Design review of an antibody Fv against a Sphingomonas ferredoxin family protein

The starting design was an antibody Fv that met a Sphingomonas ferredoxin family protein mainly through its VH loops. Every structure here is a model, and each gain, loss or lack of change is a computational estimate. Residues are numbered sequentially along each chain.

Target: MTDPNADQSAHRPIIDRNRCEGKAACVPACPWDALVVAPLPKVARQGLSLRGILKGYAHGWQQAVLVDPSACRGCRMCEAVCPEQAIYFLSDGGR

Starting design: VH: QVQLVQSGAEVKKPGASVKVSCKVSGYTSTEYAIHWVRQAPGKGLEWMGGFYTYEGLPIYAQKFQGRVTMTEDTSTDTAYMELSSLRSEDTAVYYCATLQRRDGPGKYLAPWGQGTLVTVSS VL: QSVVTQPPSVSAAPGQKVTISCSGSSSDFEKLYVSWYQQLPGTAPKLLIYDNSKRESGIPDRFSGSKSGTSATLGITGLQTGDEADYYCGTTERGTGYVVFGGGTKLTVL

Predicted starting complex, target first:
Amino acid sequence: MTDPNADQSAHRPIIDRNRCEGKAACVPACPWDALVVAPLPKVARQGLSLRGILKGYAHGWQQAVLVDPSACRGCRMCEAVCPEQAIYFLSDGGR
Amino acid sequence: QVQLVQSGAEVKKPGASVKVSCKVSGYTSTEYAIHWVRQAPGKGLEWMGGFYTYEGLPIYAQKFQGRVTMTEDTSTDTAYMELSSLRSEDTAVYYCATLQRRDGPGKYLAPWGQGTLVTVSS
Amino acid sequence: QSVVTQPPSVSAAPGQKVTISCSGSSSDFEKLYVSWYQQLPGTAPKLLIYDNSKRESGIPDRFSGSKSGTSATLGITGLQTGDEADYYCGTTERGTGYVVFGGGTKLTVL
């Protein structure tokens, strides 16, 4: 049995675009600086739920974006600190 | 080795759009990010934005927000940058480059495509 | 946004040493990592230095990089006429994903 966190390729965070408010707690929590906060481009807003649209207007469409997935070690710190619980990993059933 | 090969030079009129392609070869995963940098004649490098293949999302420089669209076709490993509402000041060489990191904390742009000259003339 | 400043030009004779500076406008620059690029006339930029001081594969050791405080430096010793190029520093802002370049420095070898 191999440690799935040792490979890291299957254990990358996924950001729920309807929950994320761009509060950026996850950015300093990542020891490898793999996450940033950036505005969701307009075409990508069309896929949001009503809740996601309302949050977007309130928070300037800011989202966490995994810009360096190869740096991710699967430590899950970003998930733990997210105040909106917007971050999950594929091992959680691929939400 | 990773190589980036761009589409050929284009001549456009003001108000038109241009779409430059960047064929990526040598990657083994969807974890790369293709960034676009332009250089007007006699000027410096100007970052336009990047497309993060894993997320399927771009991040755009503020100056180009609303005029630029960056996409990728994963079936052909080809990145695209489209710039609309062209003006004469958009005349430049457009480069694609890979933003990456090695064992250290810094990110850098390498390799670079050969560049695509886009001329906007009235 | 971070602003990064380079001198517009530097010059020195063949065989001499030159340095090119790269200065950040804020204390946040101190925590960033600098890369250096060489652009020969008519060509795409080429990575020279990454992580402030590490040379890219195939770059001769007469090219060096360092960083202290809000300033980074590219050093070139044993200048050759083929080193005549534009040189750019670059960095990535933390938290935003933005890439920032200096304005570039034209090196003339006289």
């Amino acid at each position: 049995m191999t440690d799935p966190n040792a490979d890291q390729s299957a254990h990358r965070p996924i950001i729920d675009r309807n929950r994320c408010e761009g509060k950026a707690a996850c950015v300093p929590a990542c020891p490898w600086d793999a996450l940033v906060v950036a505005p969701l481009p307009k075409v990508a807003r069309q896929g949001l739920s009503l809740r996601g649209i309302l949050k977007g207007y309130a928070h300037g469409w800011q989202q966490a974006v995994l810009v360096d997935p190869s740096a991710c070690r699967g430590c899950r710190m970003c998930e733990a600190v997210c105040p909106e619980q917007a971050i999950y990993f594929l091992s959680d059933g691929g939400r | 080795q990773v190589q980036l090969v761009q589409s050929g030079a284009e001549v456009k009129k003001p108000g038109a759009s241009v779409k430059v392609s960047c064929k990526v070869s040598g990657y083994t995963s969807t974890e790369y990010a293709i960034h676009w940098v332009r250089q007007a004649p006699g000027k410096g490098l100007e970052w336009m934005g990047g497309f993060y293949t894993y997320e399927g999302l771009p991040i755009y420089a503020q100056k180009f927000q609303g005029r630029v669209t960056m996409t990728e076709d994963t079936s052909t490993d080809t990145a695209y940058m489209e710039l609309s509402s062209l003006r004469s000041e958009d005349t430049a060489v457009y480069y694609c480059a890979t933003l990456q990191r090695r064992d250290g904390p810094g990110k850098y742009l390498a390799p670079w495509g050969q560049g695509t000259l886009v001329t906007v003339s009235s | 946004q971070s602003v990064v400043t380079q001198p517009p030009s530097v010059s020195a004779a063949p065989g001499q040493k030159v340095t090119i500076s790269c200065s950040g406008s804020s204390s946040d620059f101190e925590k960033l990592y600098v890369s250096w690029y060489q652009q020969l006339p008519g060509t795409a930029p080429k990575l020279l230095i990454y992580d402030n001081s590490k040379r890219e594969s195939g770059i001769p050791d007469r090219f060096s990089g360092s960083k202290s405080g809000t300033s980074a430096t590219l050093g070139i010793t044993g200048l050759q006429t083929g080193d005549e190029a534009d040189y750019y520093c670059g960095t990535t802002e933390r938290g935003t994903g933005y890439v920032v370049f200096g304005g570039g420095t034209k090196l003339t070898v006289l």

In CDR-H2, VH Y52, Y54 and E55 lay against target V65 to P69, while VH L57, P58 and I59 covered target A38, L40 and P41. Salt bridges joined VH E31 to target R12, VH E55 to target R17, and VH R101 to target D68. VH K107 hydrogen-bonded to the backbone of target D33, and VL G95 to that of target V37. Each variant was compared with its parent, the best design up to that point.

The first swap, VH Y54→P, replaced a ring that rested on target R12, L66 and P69. The variant was predicted to bind far worse, and no reliable pose emerged. Proline probably both gave up the ring's contacts and constrained the loop backbone.

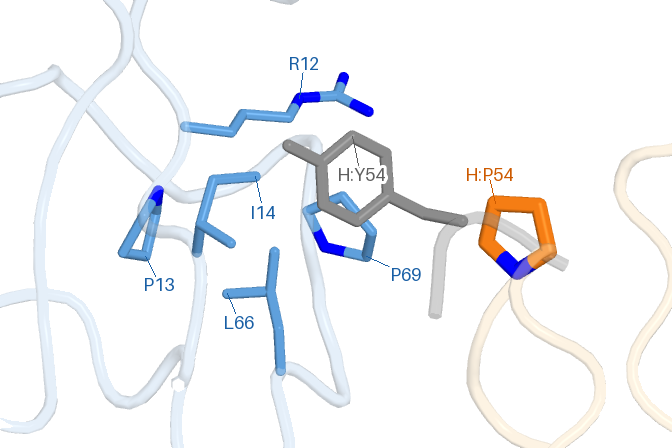
VH Y54→P near target R12, L66 and P69, with the old side chain gray, the new one orange and target residues blue. Each close-up shows one of several predicted models, with close polar atoms joined by dashes; only those that persist from model to model count as bonds in the text.

VH Y54→L put an aliphatic side chain in place of the same ring. This was expected to reduce affinity. Leucine reached only target P69, suggesting that the patch needed a broad, flat side chain as well as a hydrophobic one.

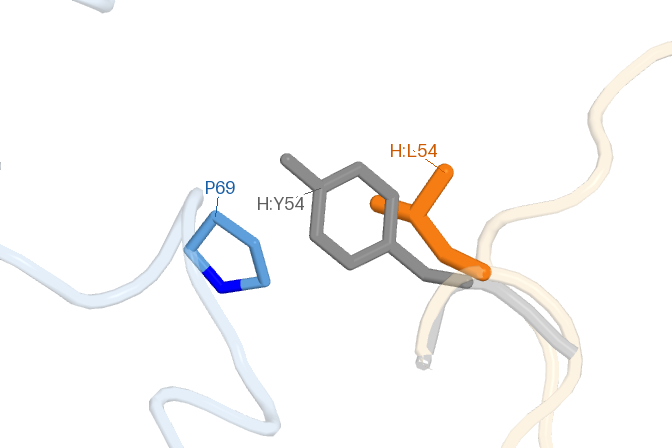
VH Y54→L beside target P69, with the old binder overlaid on the new pose.

VH E31→K reversed the charge of a residue that paired with target R12 and touched P69. The swap was predicted to be neutral and was not kept. Lysine found no stable partner, and the pose shifted. VH E55 left target L66, VH L57 traded target L40 for A38 and V65, and VH K107 formed a salt bridge with target D33. The new contacts may have offset the losses.

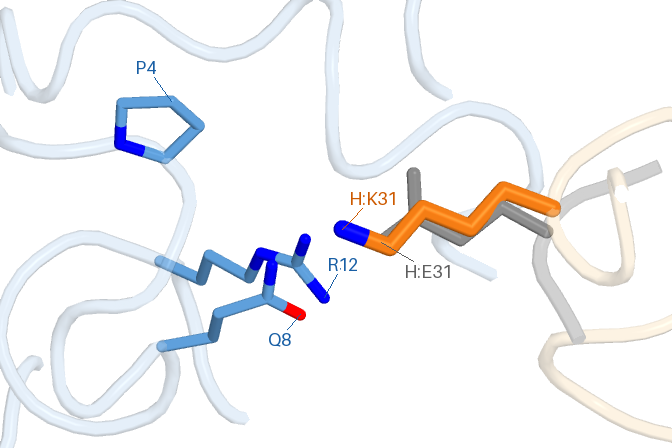
VH E31→K near target P4, Q8 and R12, with the old binder overlaid on the new pose.

The next variant combined VH G56→D, at a position with no lasting target contact, and VL G95→L, at the backbone hydrogen bond to target V37. It was predicted to bind better and became the parent. VL L95 kept that bond and added packing against target V27 and V37, while VH D56 stayed out of contact and VH R101 lost target A71. Leucine covering the valines is a plausible explanation, but neither swap was tested alone.

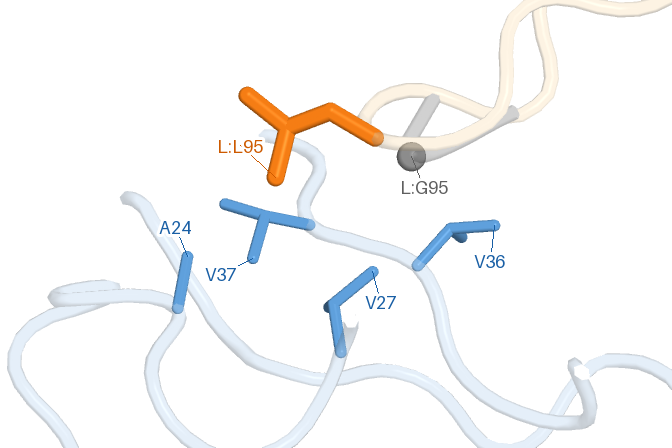
VL G95→L among target A24, V27, V36 and V37.

VH E31→K was tried on this parent, where the glutamate lay against target S70. Here it was predicted to be deleterious. Lysine again made no lasting contact. The parent's model showed no salt bridge to lose, so the contacts explain little, though a positive charge may have been unwelcome near target R12.

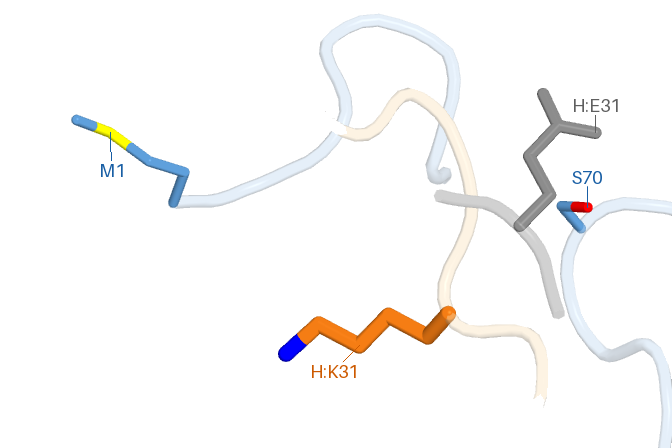
VH E31→K with target M1 and S70.

Another variant paired VH E31→K, again replacing the glutamate at target S70, with VH Y108→F, at a position that did not engage the target. The pair was expected to reduce affinity. Neither new side chain held a contact. Since lysine alone had also fared worse, the phenylalanine evidently did not rescue it.

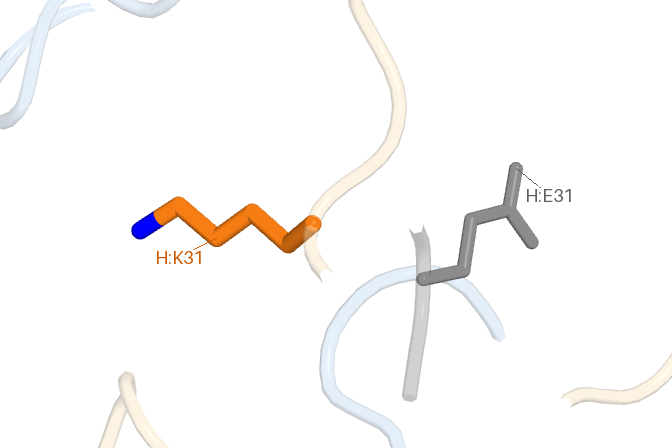
VH E31→K with the old binder overlaid on the new pose and no target residue near enough to draw.

VH Y54→W enlarged the ring that sat on target R12, L66 and P69. The swap was expected to enhance affinity and was carried forward. Tryptophan packed against target L66, V67 and P69 and hydrogen-bonded to the L66 backbone. VH R101 also settled against target D68 and A71, while losing a bond to the D33 backbone. The indole probably suited this site because it offered both a wide face and a well-placed NH donor.

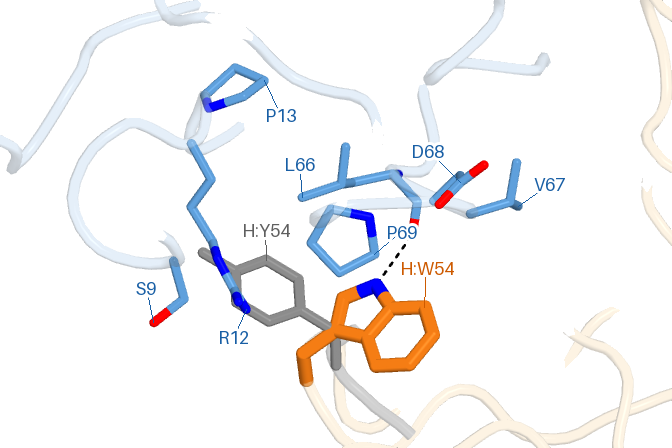
VH Y54→W with target R12 and L66 to P69.

VH Y52→F and VL G97→I came together, the tyrosine having rested on target V67 and the glycine having grazed target V36. This variant was predicted to bind far worse and could not be placed with confidence. Either the missing hydroxyl or the added bulk could have been responsible.

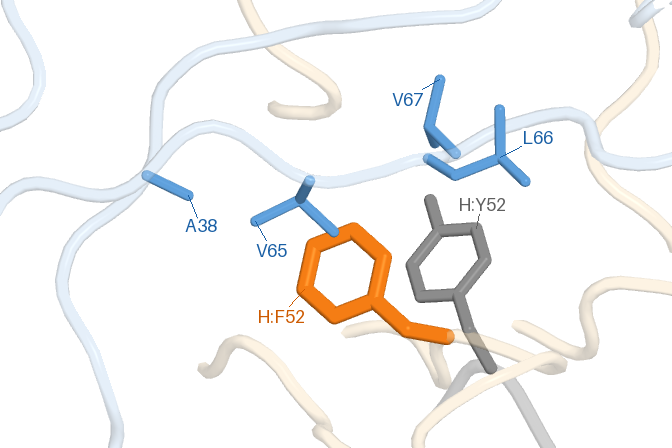
VH Y52→F near target A38, V65, L66 and V67.

VL G97→Y changed only the glycine beside target V36. It was predicted to be highly harmful, again with no dependable pose. There may have been little room beside the target strand, or the loop may have needed glycine's flexibility. Either would also fit the variant carrying isoleucine here.

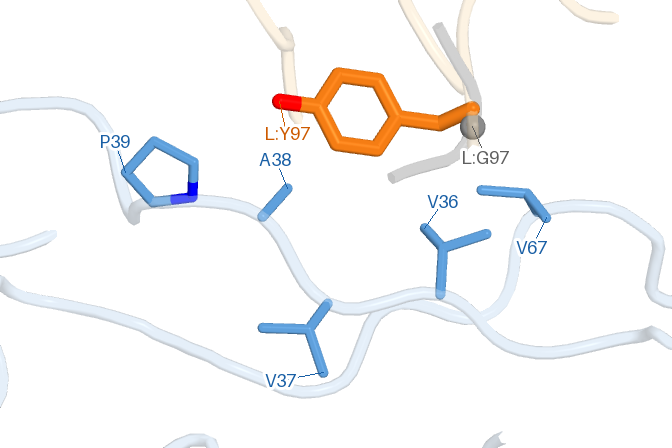
VL G97→Y beside target V36 to P39 and V67.

VH W54→Y was then combined with VL R94→S. The tryptophan had engaged target L66, V67 and P69, and the arginine had formed a salt bridge with target D33. Together the swaps were predicted to be deleterious. Tyrosine kept target L66 and P69 but lost V67 and the backbone bond, and serine merely brushed target V27, L35 and V36. VH R101 and K107 also stopped packing against target D68. Tyrosine had already ranked below tryptophan, so the cost of losing the arginine remained unclear.

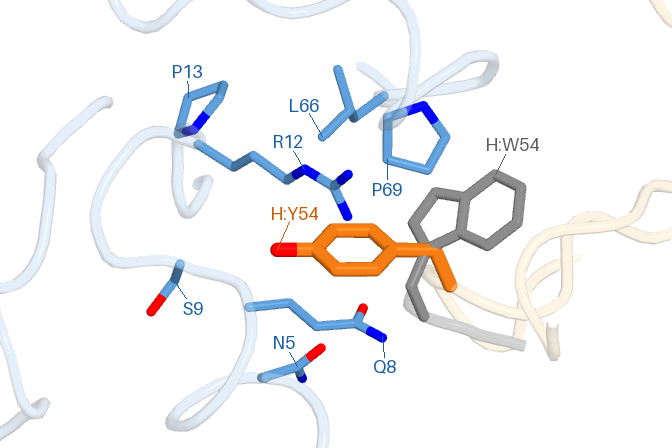
VH W54→Y near target R12, L66 and P69.

VH Q100→S shortened a CDR-H3 residue that had no stable contact with the target. The variant was predicted to bind better and became the parent. Serine made no such contact either, so the interface did not explain the gain. An effect on the loop carrying VH R101 is one possibility.

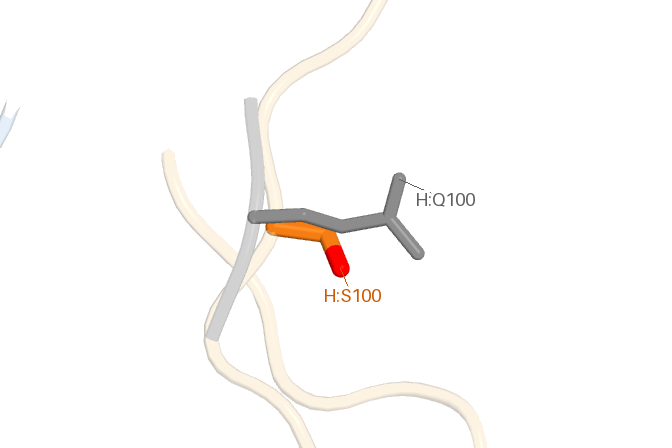
VH Q100→S, with no target residue near enough to draw.

VH E31→K was applied to this parent, in which the glutamate formed a salt bridge with target R12. The swap was expected to reduce affinity sharply. Lysine had no partner, and VH R101 lost contacts with target D68, S70 and A71. New hydrogen bonds from VH S29 and R101 to the backbones of target N5 and W32 apparently did not compensate. Charge reversal near target R12 probably carried a cost, which only the starting design had absorbed.

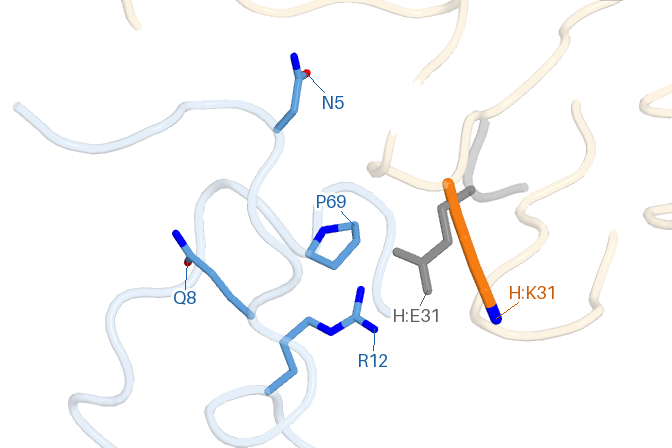
VH E31→K near target N5, Q8, R12 and P69.

VH T30→D added a negative charge at a position with no persistent target contact. It was predicted to be harmless but no better, and the parent stayed. The aspartate found no partner, which suggests that an acid in this loop needed to reach the target to be useful.

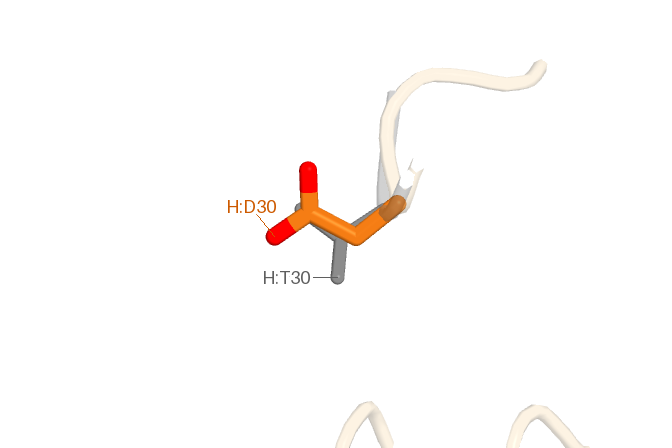
VH T30→D, with no target residue within drawing range.

VH W54→Y and VL L95→G restored the starting residues at positions that engaged target L66, V67 and P69, and target V27 and V37, respectively. The variant was predicted to bind far worse. Tyrosine lacked the bond to target L66 and the V67 contact, while glycine kept the V37 backbone bond but lost V27. The pose shifted, taking VH E55 off target L66 and VH L57 off target L40. The two larger side chains may have jointly steadied the Fv, though their shares could not be separated.

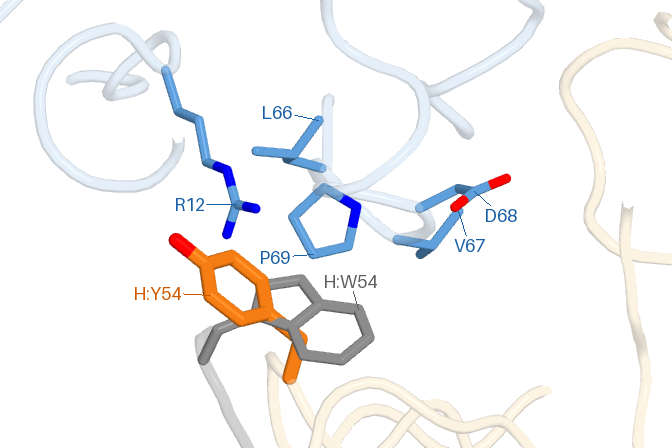
VH W54→Y with target R12 and L66 to P69.

VH E55→I replaced a glutamate that paired with target R17, packed against V65 and L66, and hydrogen-bonded to the L66 backbone. The swap was predicted to be strongly deleterious. Isoleucine kept the packing but neither polar interaction, and VH W54 and I59 lost their packing on target L66 and V65, respectively. The carboxylate therefore seemed to be the essential part.

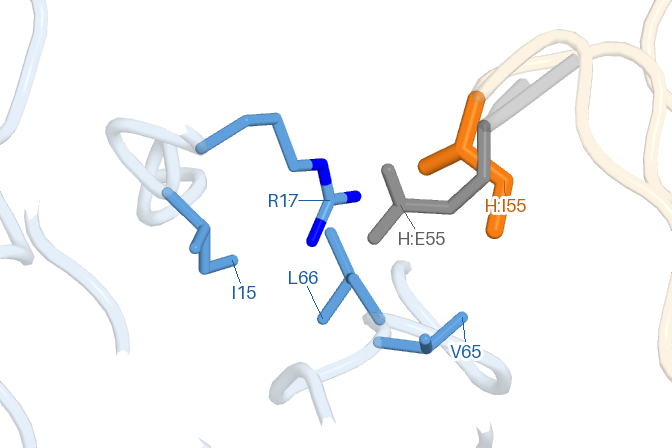
VH E55→I among target I15, R17, V65 and L66.

VH Y52→R substituted a long, charged side chain for the ring on target V67. It was expected to reduce affinity greatly, and no trustworthy pose was found. A charge was probably a poor match for this nonpolar surface, although the phenylalanine variant left open whether any other ring would serve.

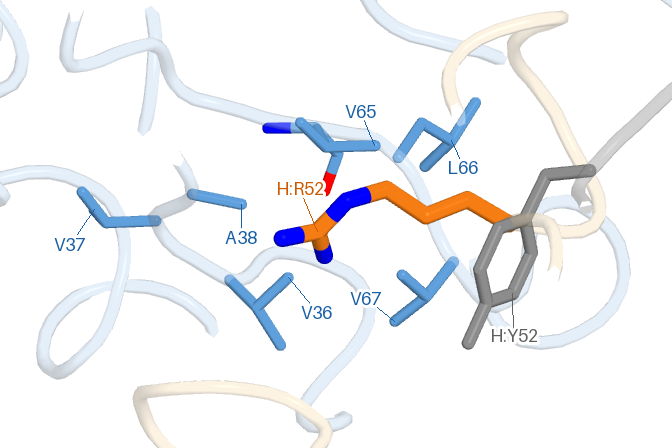
VH Y52→R near target V36 to A38 and V65 to V67, with the variant overlaid on the earlier design's pose.

The best design overall carried VH Y54→W, G56→D and Q100→S, together with VL G95→L. It had a confidently modelled interface and was predicted to bind far better than the start.

Final design: VH: QVQLVQSGAEVKKPGASVKVSCKVSGYTSTEYAIHWVRQAPGKGLEWMGGFYTWEDLPIYAQKFQGRVTMTEDTSTDTAYMELSSLRSEDTAVYYCATLSRRDGPGKYLAPWGQGTLVTVSS VL: QSVVTQPPSVSAAPGQKVTISCSGSSSDFEKLYVSWYQQLPGTAPKLLIYDNSKRESGIPDRFSGSKSGTSATLGITGLQTGDEADYYCGTTERLTGYVVFGGGTKLTVL

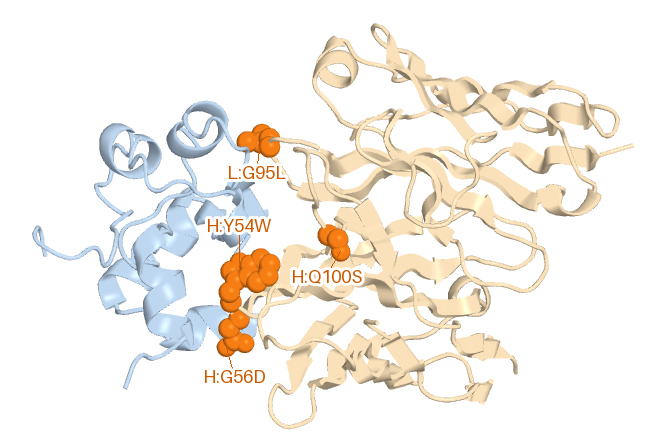
The final complex, with the target pale blue, the binder pale orange and side chains that differ from the start as orange spheres.

The predictions favored a binder that covered target V65 to P69 and hydrogen-bonded to the L66 backbone. That meant tryptophan at VH 54, glutamate at VH 55 to reach target R17, and tyrosine retained at VH 52 over target V67. Around this core, the favored design placed VH E31 against target R12, VH R101 and K107 against target D68, and VL R94 against target D33, although the basic residues were never tested singly. Nonpolar contacts came from VH L57, P58 and I59 along target A38 to P41, and from VL L95 on target V27. Serine was preferred to glutamine at VH 100, for reasons the contacts did not show. The predictions argued against proline or leucine at VH 54, isoleucine at VH 55, positive charge at VH 31 or 52, and a bulky replacement for VL G97.